# Side-chain replacements in a minibinder for Orphan protein

The target was Orphan protein: MSELKSQSITKEMWQQIEKEMSDGWVNIVFAYKGHELTVNRVRVSESKTCLQVYIDGFIKGEWVSFSGDKGFSDKAPAILPDVWGKKTRAKYNRRFKETMTRIWGKRGVKREYPDLDDSLVFHIPNFSKASVLCRQYKKLEGIELVSAHFVKAEGL

The starting minibinder was: SDPRLEEFLRQHPNITVRIYPLPSGNGDYFVLIQVDRRPGDPDNQPPTFILEEDGFDEPALAVLNDPDDPVAQVIRLVREIIEEIRRRLQ

Predicted complex (target, then binder):
């Protein structure tokens, strides 16, 4: 991080960031808690793209985990849940929940399946919309902008 | 646990597979496949692929169009393993 020049992000700058992230090509860099976050747009399928976030120039498979309630690995950077997209998935599908509730009754099902309404939590490096990413990042205390096209266009 | 998967992952250290057996006990699974990525990688594809009992997410469906892609190969291998486990639960 010693070579990064970064700046605080104003409300007007967030508007420019979101506009730039909505383009077909994206290369925006943030600084956050001593990490560099690079945002690119990548192809999901022939017809769809999404935003993708690299932490210090990497996405590593070893960072993903379902362990505990955190939904990321101890090998991951501690900031990962702040900067990646949180996802959840129900542990039990709706049909299973309905069936077991019918079999055990409302009180019995909670006794037999105390985790019936639990979810798996995990994080992925992708965001489908610039507005979602920006809404999450605006809440991050100390996040700063390192580079974006509109900053470079204003001057060297 | 499965020696075919262990060998595949040894040959492809850039690929991580996490298999979570759902606690219903009926052989349903949630699978997350994640590939190491750097900015400017030539393939410029998402690193995350999700398999569930009801099907694949869009990145997983897209990569299956290329049978030589290691991600497509591991998706097929994981599905084969899961179906074998499900048969044993019957």
């Amino acid at each position: 991080m010693s070579e990064l020049k970064s700046q605080s992000i104003t409300k007007e700058m967030w508007q420019q960031i979101e506009k730039e992230m909505s383009d077909g090509w994206v290369n925006i860099v943030f600084a956050y808690k001593g990490h560099e976050l690079t945002v690119n747009r990548v192809r999901v399928s022939e017809s769809k793209t999404c935003l993708q976030v690299y932490i210090d120039g990497f996405i590593k498979g070893e960072w993903v985990s379902f362990s505990g309630d955190k939904g990321f690995s101890d090998k991951a950077p501690a900031i990962l849940p702040d900067v990646w997209g949180k996802k959840t998935r129900a542990k039990y599908n709706r049909r299973f929940k309905e069936t077991m509730t019918r079999i055990w009754g409302k009180r019995g099902v909670k006794r037999e399946y105390p985790d019936l309404d639990d979810s798996l939590v995990f994080h992925i490096p992708n965001f489908s919309k610039a507005s979602v990413l920006c809404r999450q990042y605006k809440k991050l205390e100390g996040i700063e902008l390192v580079s974006a096209h509109f900053v470079k266009a204003e001057g060297l | 646990s499965d020696p075919r998967l262990e060998e595949f992952l040894r040959q492809h250290p850039n690929i991580t597979v996490r298999i979570y057996p759902l606690p219903s006990g009926n052989g349903d699974y949630f699978v997350l496949i994640q590939v190491d990525r750097r900015p400017g990688d030539p393939d410029n594809q998402p690193p995350t692929f999700i398999l569930e009992e009801d099907g694949f997410d869009e990145p997983a469906l897209a990569v299956l169009n290329d049978p030589d892609d290691p991600v497509a190969q591991v998706i097929r291998l994981v599905r084969e393993i899961i179906e074998e486990i499900r048969r044993r639960l019957q």

All structures and changes in binding described here were predicted by computation, not measured.

## Round 1: P39->A + E52->D

The predicted effect of P39->A + E52->D was favorable for binding, and this design became the parent. The binder's loop residue P39 had rested against target Y54 and G57. Alanine kept those contacts and added a backbone hydrogen bond to G57, plausibly because it has the amide hydrogen that proline lacks. On the binder's third strand, the shorter D52 retained the salt bridge to target R89. Hydrogen bonds also appeared elsewhere, so neither replacement could claim the gain alone.

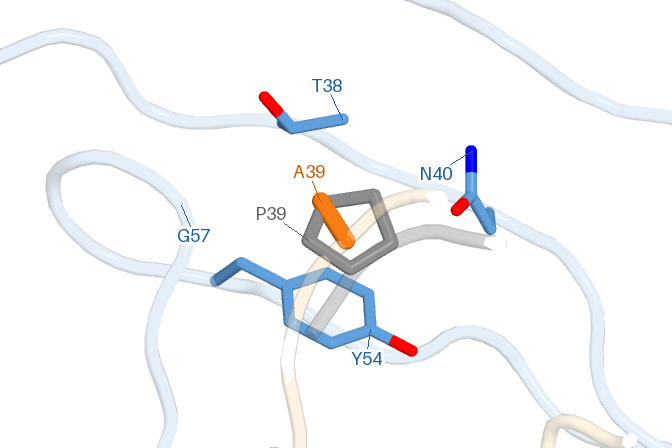
P39->A near target T38, N40, Y54 and G57, with the old side chain gray, the new one orange and the target's residues blue. Dashes in these pictures mark polar contacts in a single prediction; the text counts only contacts that most of the models share.

## Round 2: L22->I + A39->S

The consequence of L22->I + A39->S was weaker predicted binding. In the binder's loops, position 22 only grazed the target with either side chain, and serine reproduced alanine's contacts with target Y54 and G57. These local contacts did not explain the decline, although hydrogen bonds to target Q52, K60 and N93 disappeared elsewhere.

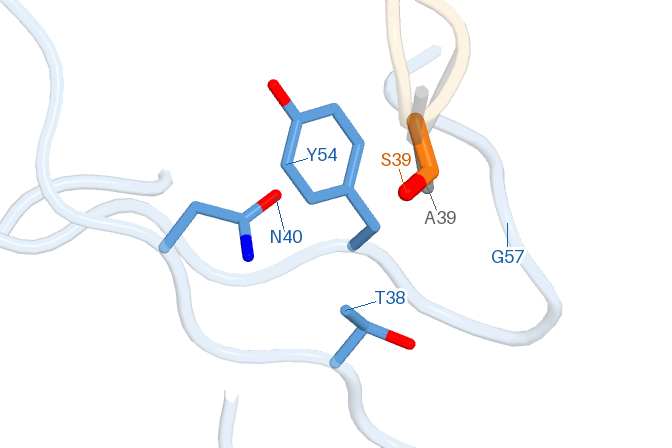
A39->S beside target T38, N40, Y54 and G57.

## Round 3: D52->N + E58->K

With D52->N + E58->K, the design was predicted to be a poorer binder than the parent. Neutral asparagine gave up the salt bridge to target R89. On the binder's second helix, E58 had touched target V44, hydrogen-bonded to S45 and paired with K48, whereas lysine found no lasting contact. Both replacements removed an acid facing a positive charge, so either could have been costly.

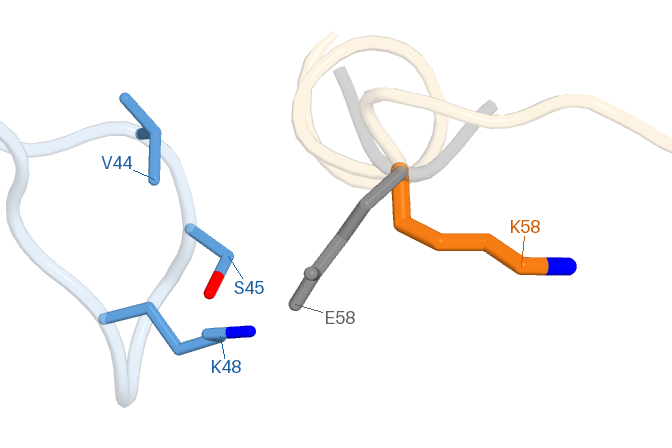
E58->K with target V44, S45 and K48.

## Round 4: R37->G + E53->P

R37->G + E53->P had a favorable effect on computed binding. In the binder's loop, glycine gave up arginine's packing against target I59 but kept the backbone hydrogen bond to it. Proline at loop position 53 lost a salt bridge to target R89, which binder D52 still engaged.

Elsewhere, binder R18, Q34 and P47 gained packing against target V64, I59 and V44, respectively, while some hydrogen bonds vanished. Altered loop flexibility may have helped the binder settle. Both replacements joined those from round 1 in the new parent.

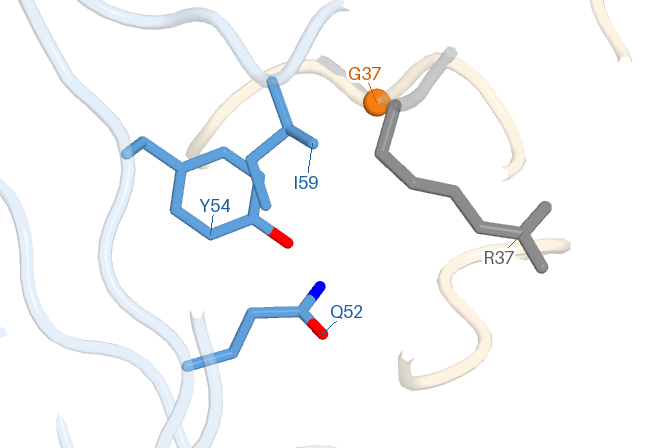
R37->G near target Q52, Y54 and I59.

## Round 5: S24->A + E58->K

S24->A + E58->K weakened binding in the prediction. Alanine at binder loop position 24 lay against target F96, just as serine had. K58 again lost the glutamate's hold on target V44, S45 and K48. Placing one lysine opposite another seemed the likelier cause.

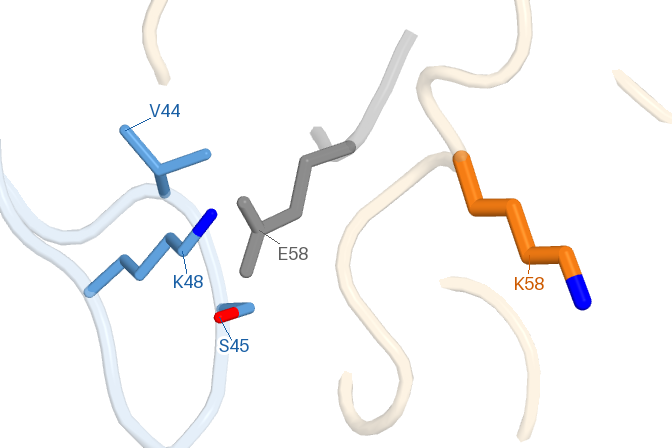
E58->K opposite target V44, S45 and K48.

## Round 6: P23->G + D52->E

The binder carrying P23->G + D52->E was predicted to be on par with the parent, which stayed in place. Its loop traded proline's packing against target K91 and Y92 for a backbone hydrogen bond to K91. Restoring glutamate at binder position 52 preserved both packing and the salt bridge with target R89, suggesting that either acid could serve there.

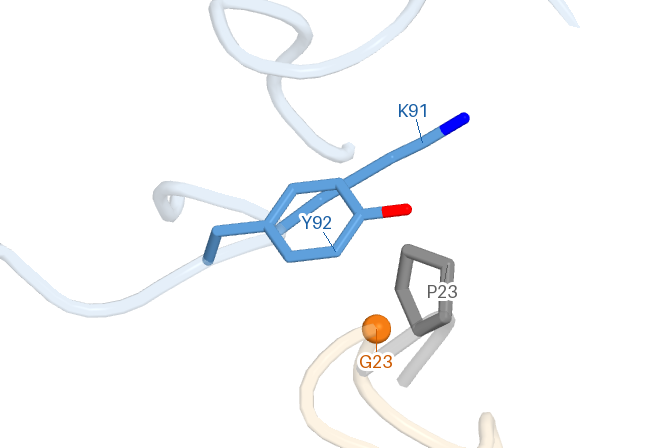
P23->G beside target K91 and Y92.

## Round 7: F30->I + E58->L

For F30->I + E58->L, the modelled effect on binding was unfavorable. From the binder's second strand, F30 had spanned target F66, R89, L120 and F122. The smaller isoleucine no longer reached L120 or F122. Leucine at binder position 58, unable to supply glutamate's polar interactions, made no stable contact. Either loss could have accounted for the result.

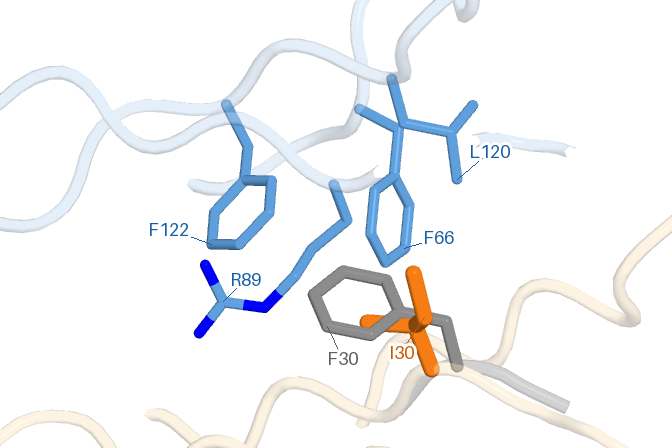
F30->I among target F66, R89, L120 and F122.

## Round 8: G37->V + E58->K

The computed consequence of G37->V + E58->K was weakened binding. Valine in the binder's loop kept the backbone hydrogen bond to target I59 and added packing against Y54 and I59. K58 once more failed to engage the target. Its recurring losses pointed toward the lysine, leaving valine's own contribution unresolved.

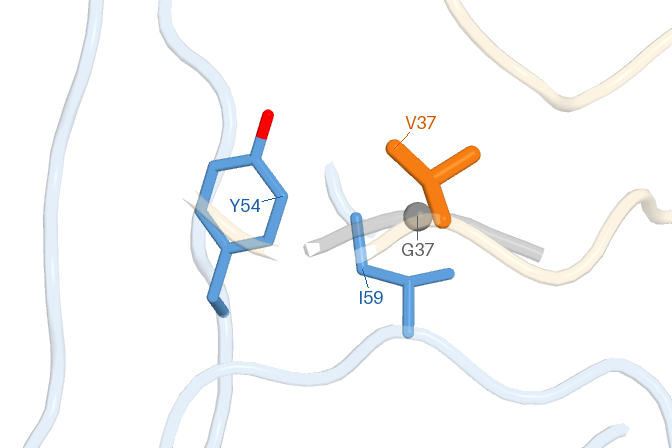
G37->V next to target Y54 and I59.

## Round 9: L32->D + Q45->L

L32->D + Q45->L made the design a far poorer predicted binder than the parent. L32, on the binder's second strand, had nestled against target V64, F66 and F122, and aspartate retained only F66. A charge on this oily surface probably paid for shedding water without finding a partner. Meanwhile, leucine at binder loop position 45 lost glutamine's packing and hydrogen bond with target Y54 and merely brushed Q52.

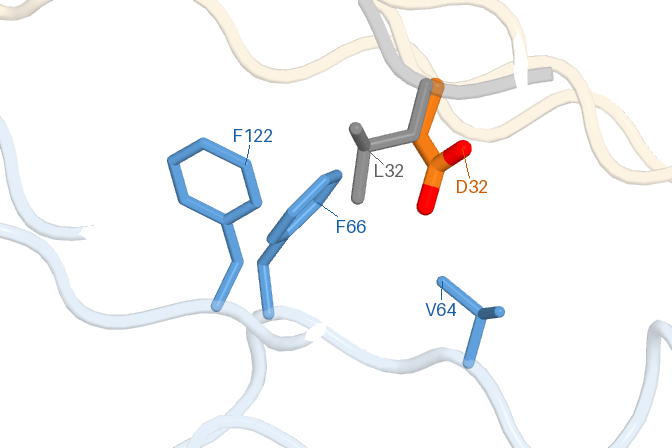
L32->D facing target V64, F66 and F122.

## Round 10: D28->A + F30->M

The effect of D28->A + F30->M was unfavorable for predicted binding. Binder loop position 28 had no persistent target contact before or after. Methionine reached the same target residues as F30, namely F66, R89, L120 and F122, but a flexible chain may have fitted them less well than a flat ring. Binder E58 also lost its contacts with target V44 and S45, so the cause remained uncertain.

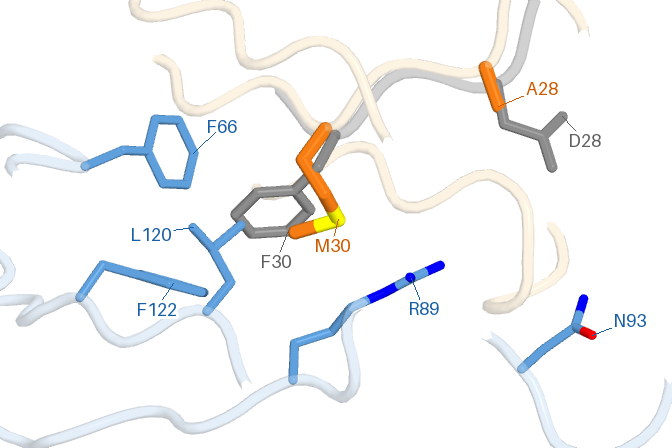
F30->M + D28->A with target F66, R89, N93, L120 and F122.

## Round 11: L32->G + A62->L

L32->G + A62->L greatly weakened modelled binding. Without a side chain, binder position 32 lost target V64 and F122 and scarcely reached F66. Leucine at position 62, on the binder's second helix, touched target S45 as alanine had. Together with round 9, this suggested that the target's hydrophobic patch needed a substantial nonpolar partner at position 32.

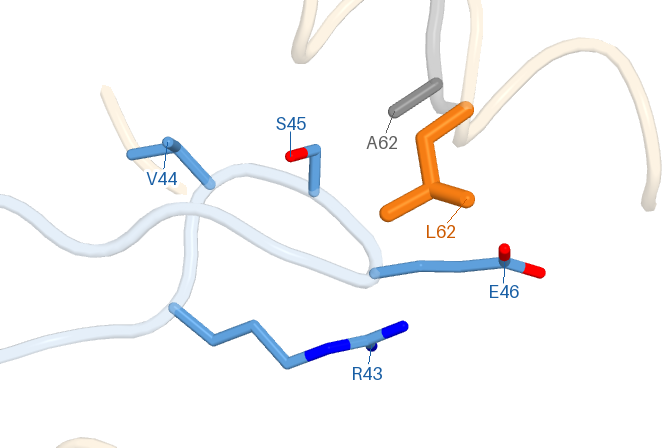
A62->L near target R43, V44, S45 and E46.

## Round 12: R18->S + D36->H

With R18->S + D36->H, the binder was expected to bind far less well than the parent. From its first strand, R18 had lain along target V64 and F66 and hydrogen-bonded to the V64 backbone. Serine, presumably too short, kept none of this. Histidine at binder loop position 36 preserved the hydrogen bond to the target's G61 backbone and added packing on K60 and G61. The contacts implicated arginine's removal more than histidine's arrival, without proving it.

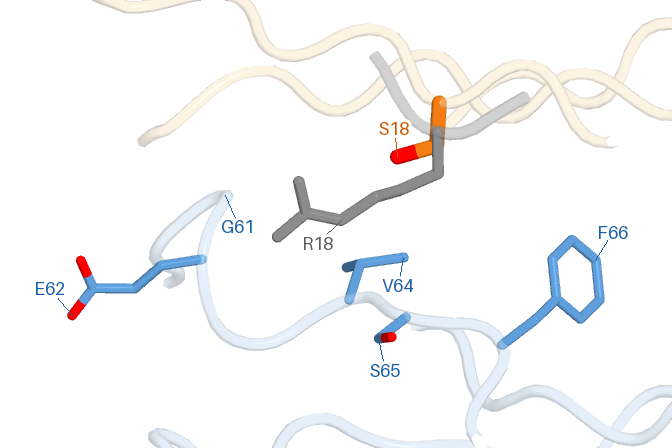
R18->S beside target G61, E62, V64, S65 and F66.

## Round 13: R38->M + P59->M

R38->M + P59->M was strongly unfavorable for predicted binding. Both methionines kept their predecessors' contacts, with target F58 from the binder's loop and target V44 from its second helix. Packing against target I59, V64 and L120 diminished elsewhere, but the replaced residues' own contacts did not explain so large a decline.

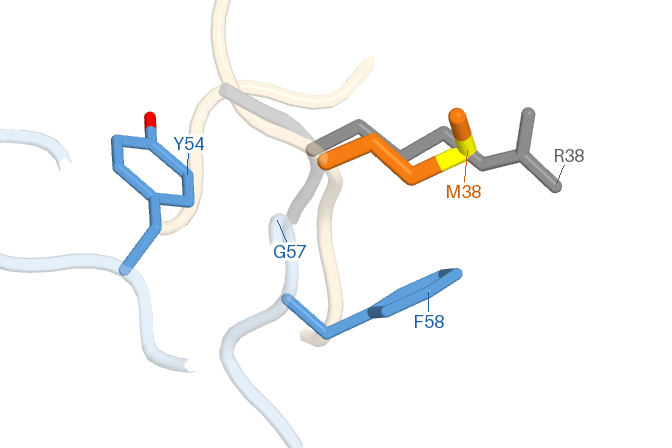
R38->M near target Y54, G57 and F58.

## Round 14: S24->G + P59->A

S24->G + P59->A preserved computed binding, and the parent was retained. Glycine in the binder's loop lost target F96 and only skimmed Y92, while alanine in the helix kept just a faint contact with target V44. The original contacts may have been dispensable, or offset by binder Y20's new hydrogen bond to target K91 and binder D54's new salt bridge to R89.

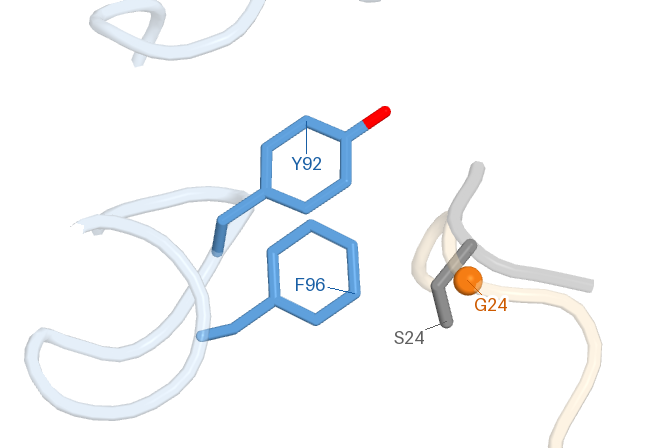
S24->G with target Y92 and F96.

## Round 15: T16->I + D36->Y

T16->I + D36->Y gave a much poorer predicted binder than the parent, in a different pose. Binder T16, on the first strand, had touched target G61, and D36 had hydrogen-bonded to that glycine's backbone. Neither new residue held a contact. Extra bulk may have disrupted this close approach, though the shift in pose obscured which replacement was responsible.

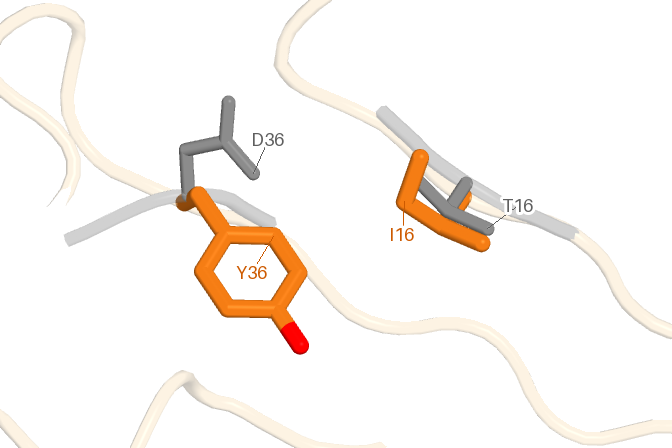
D36->Y + T16->I, with the old binder laid onto the new pose and no target residue close enough to draw.

## Round 16: D36->W + D52->M

The consequence of D36->W + D52->M was much weaker predicted binding, again with a changed pose. Tryptophan lost the binder loop's hydrogen bond to target G61. Methionine abandoned the salt bridge to target R89 and lay against F122 instead. Both pose changes involved a large aromatic residue at position 36, hinting that it fitted poorly there.

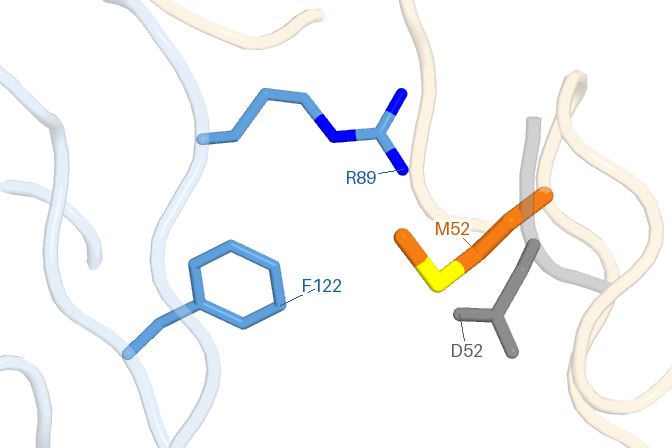
D52->M with target R89 and F122, the old binder laid onto the new pose.

## The final design

The best design came from round 4 and carried R37->G + P39->A + E52->D + E53->P. It was predicted to bind far better than the start, with a confidently modelled interface.

Its sequence was: SDPRLEEFLRQHPNITVRIYPLPSGNGDYFVLIQVDGRAGDPDNQPPTFILDPDGFDEPALAVLNDPDDPVAQVIRLVREIIEEIRRRLQ

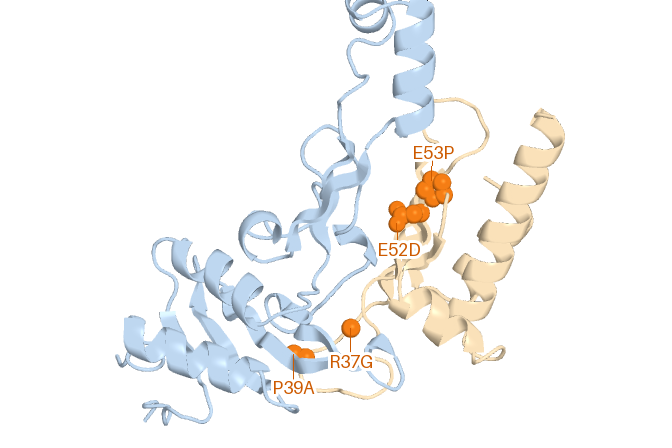
The final complex, with the target pale blue, the binder pale orange and side chains differing from the start as orange spheres.

## What this target wants from a binder

The predictions favored hydrophobic cover for target V64, F66, L120 and F122, supplied chiefly by an aromatic ring at binder position 30 and leucine at 32. Alongside them, the long arginine at 18 both packed and reached the target's V64 backbone.

They also favored acids facing the target's positive charges: aspartate or glutamate at binder position 52 for R89, and glutamate at 58 for K48 and S45. In the binder's loop, the best design used D36, G37 and A39 to hydrogen-bond to the target backbone at G61, I59 and G57, respectively. Binder positions 23 and 24 appeared more forgiving.

Because replacements came in pairs, these preferences remained inferences. The predictions argued against aspartate or glycine at binder position 32, a short side chain at 18, bulky rings at 36, losing either acid at 52 or 58, and methionines together at 38 and 59.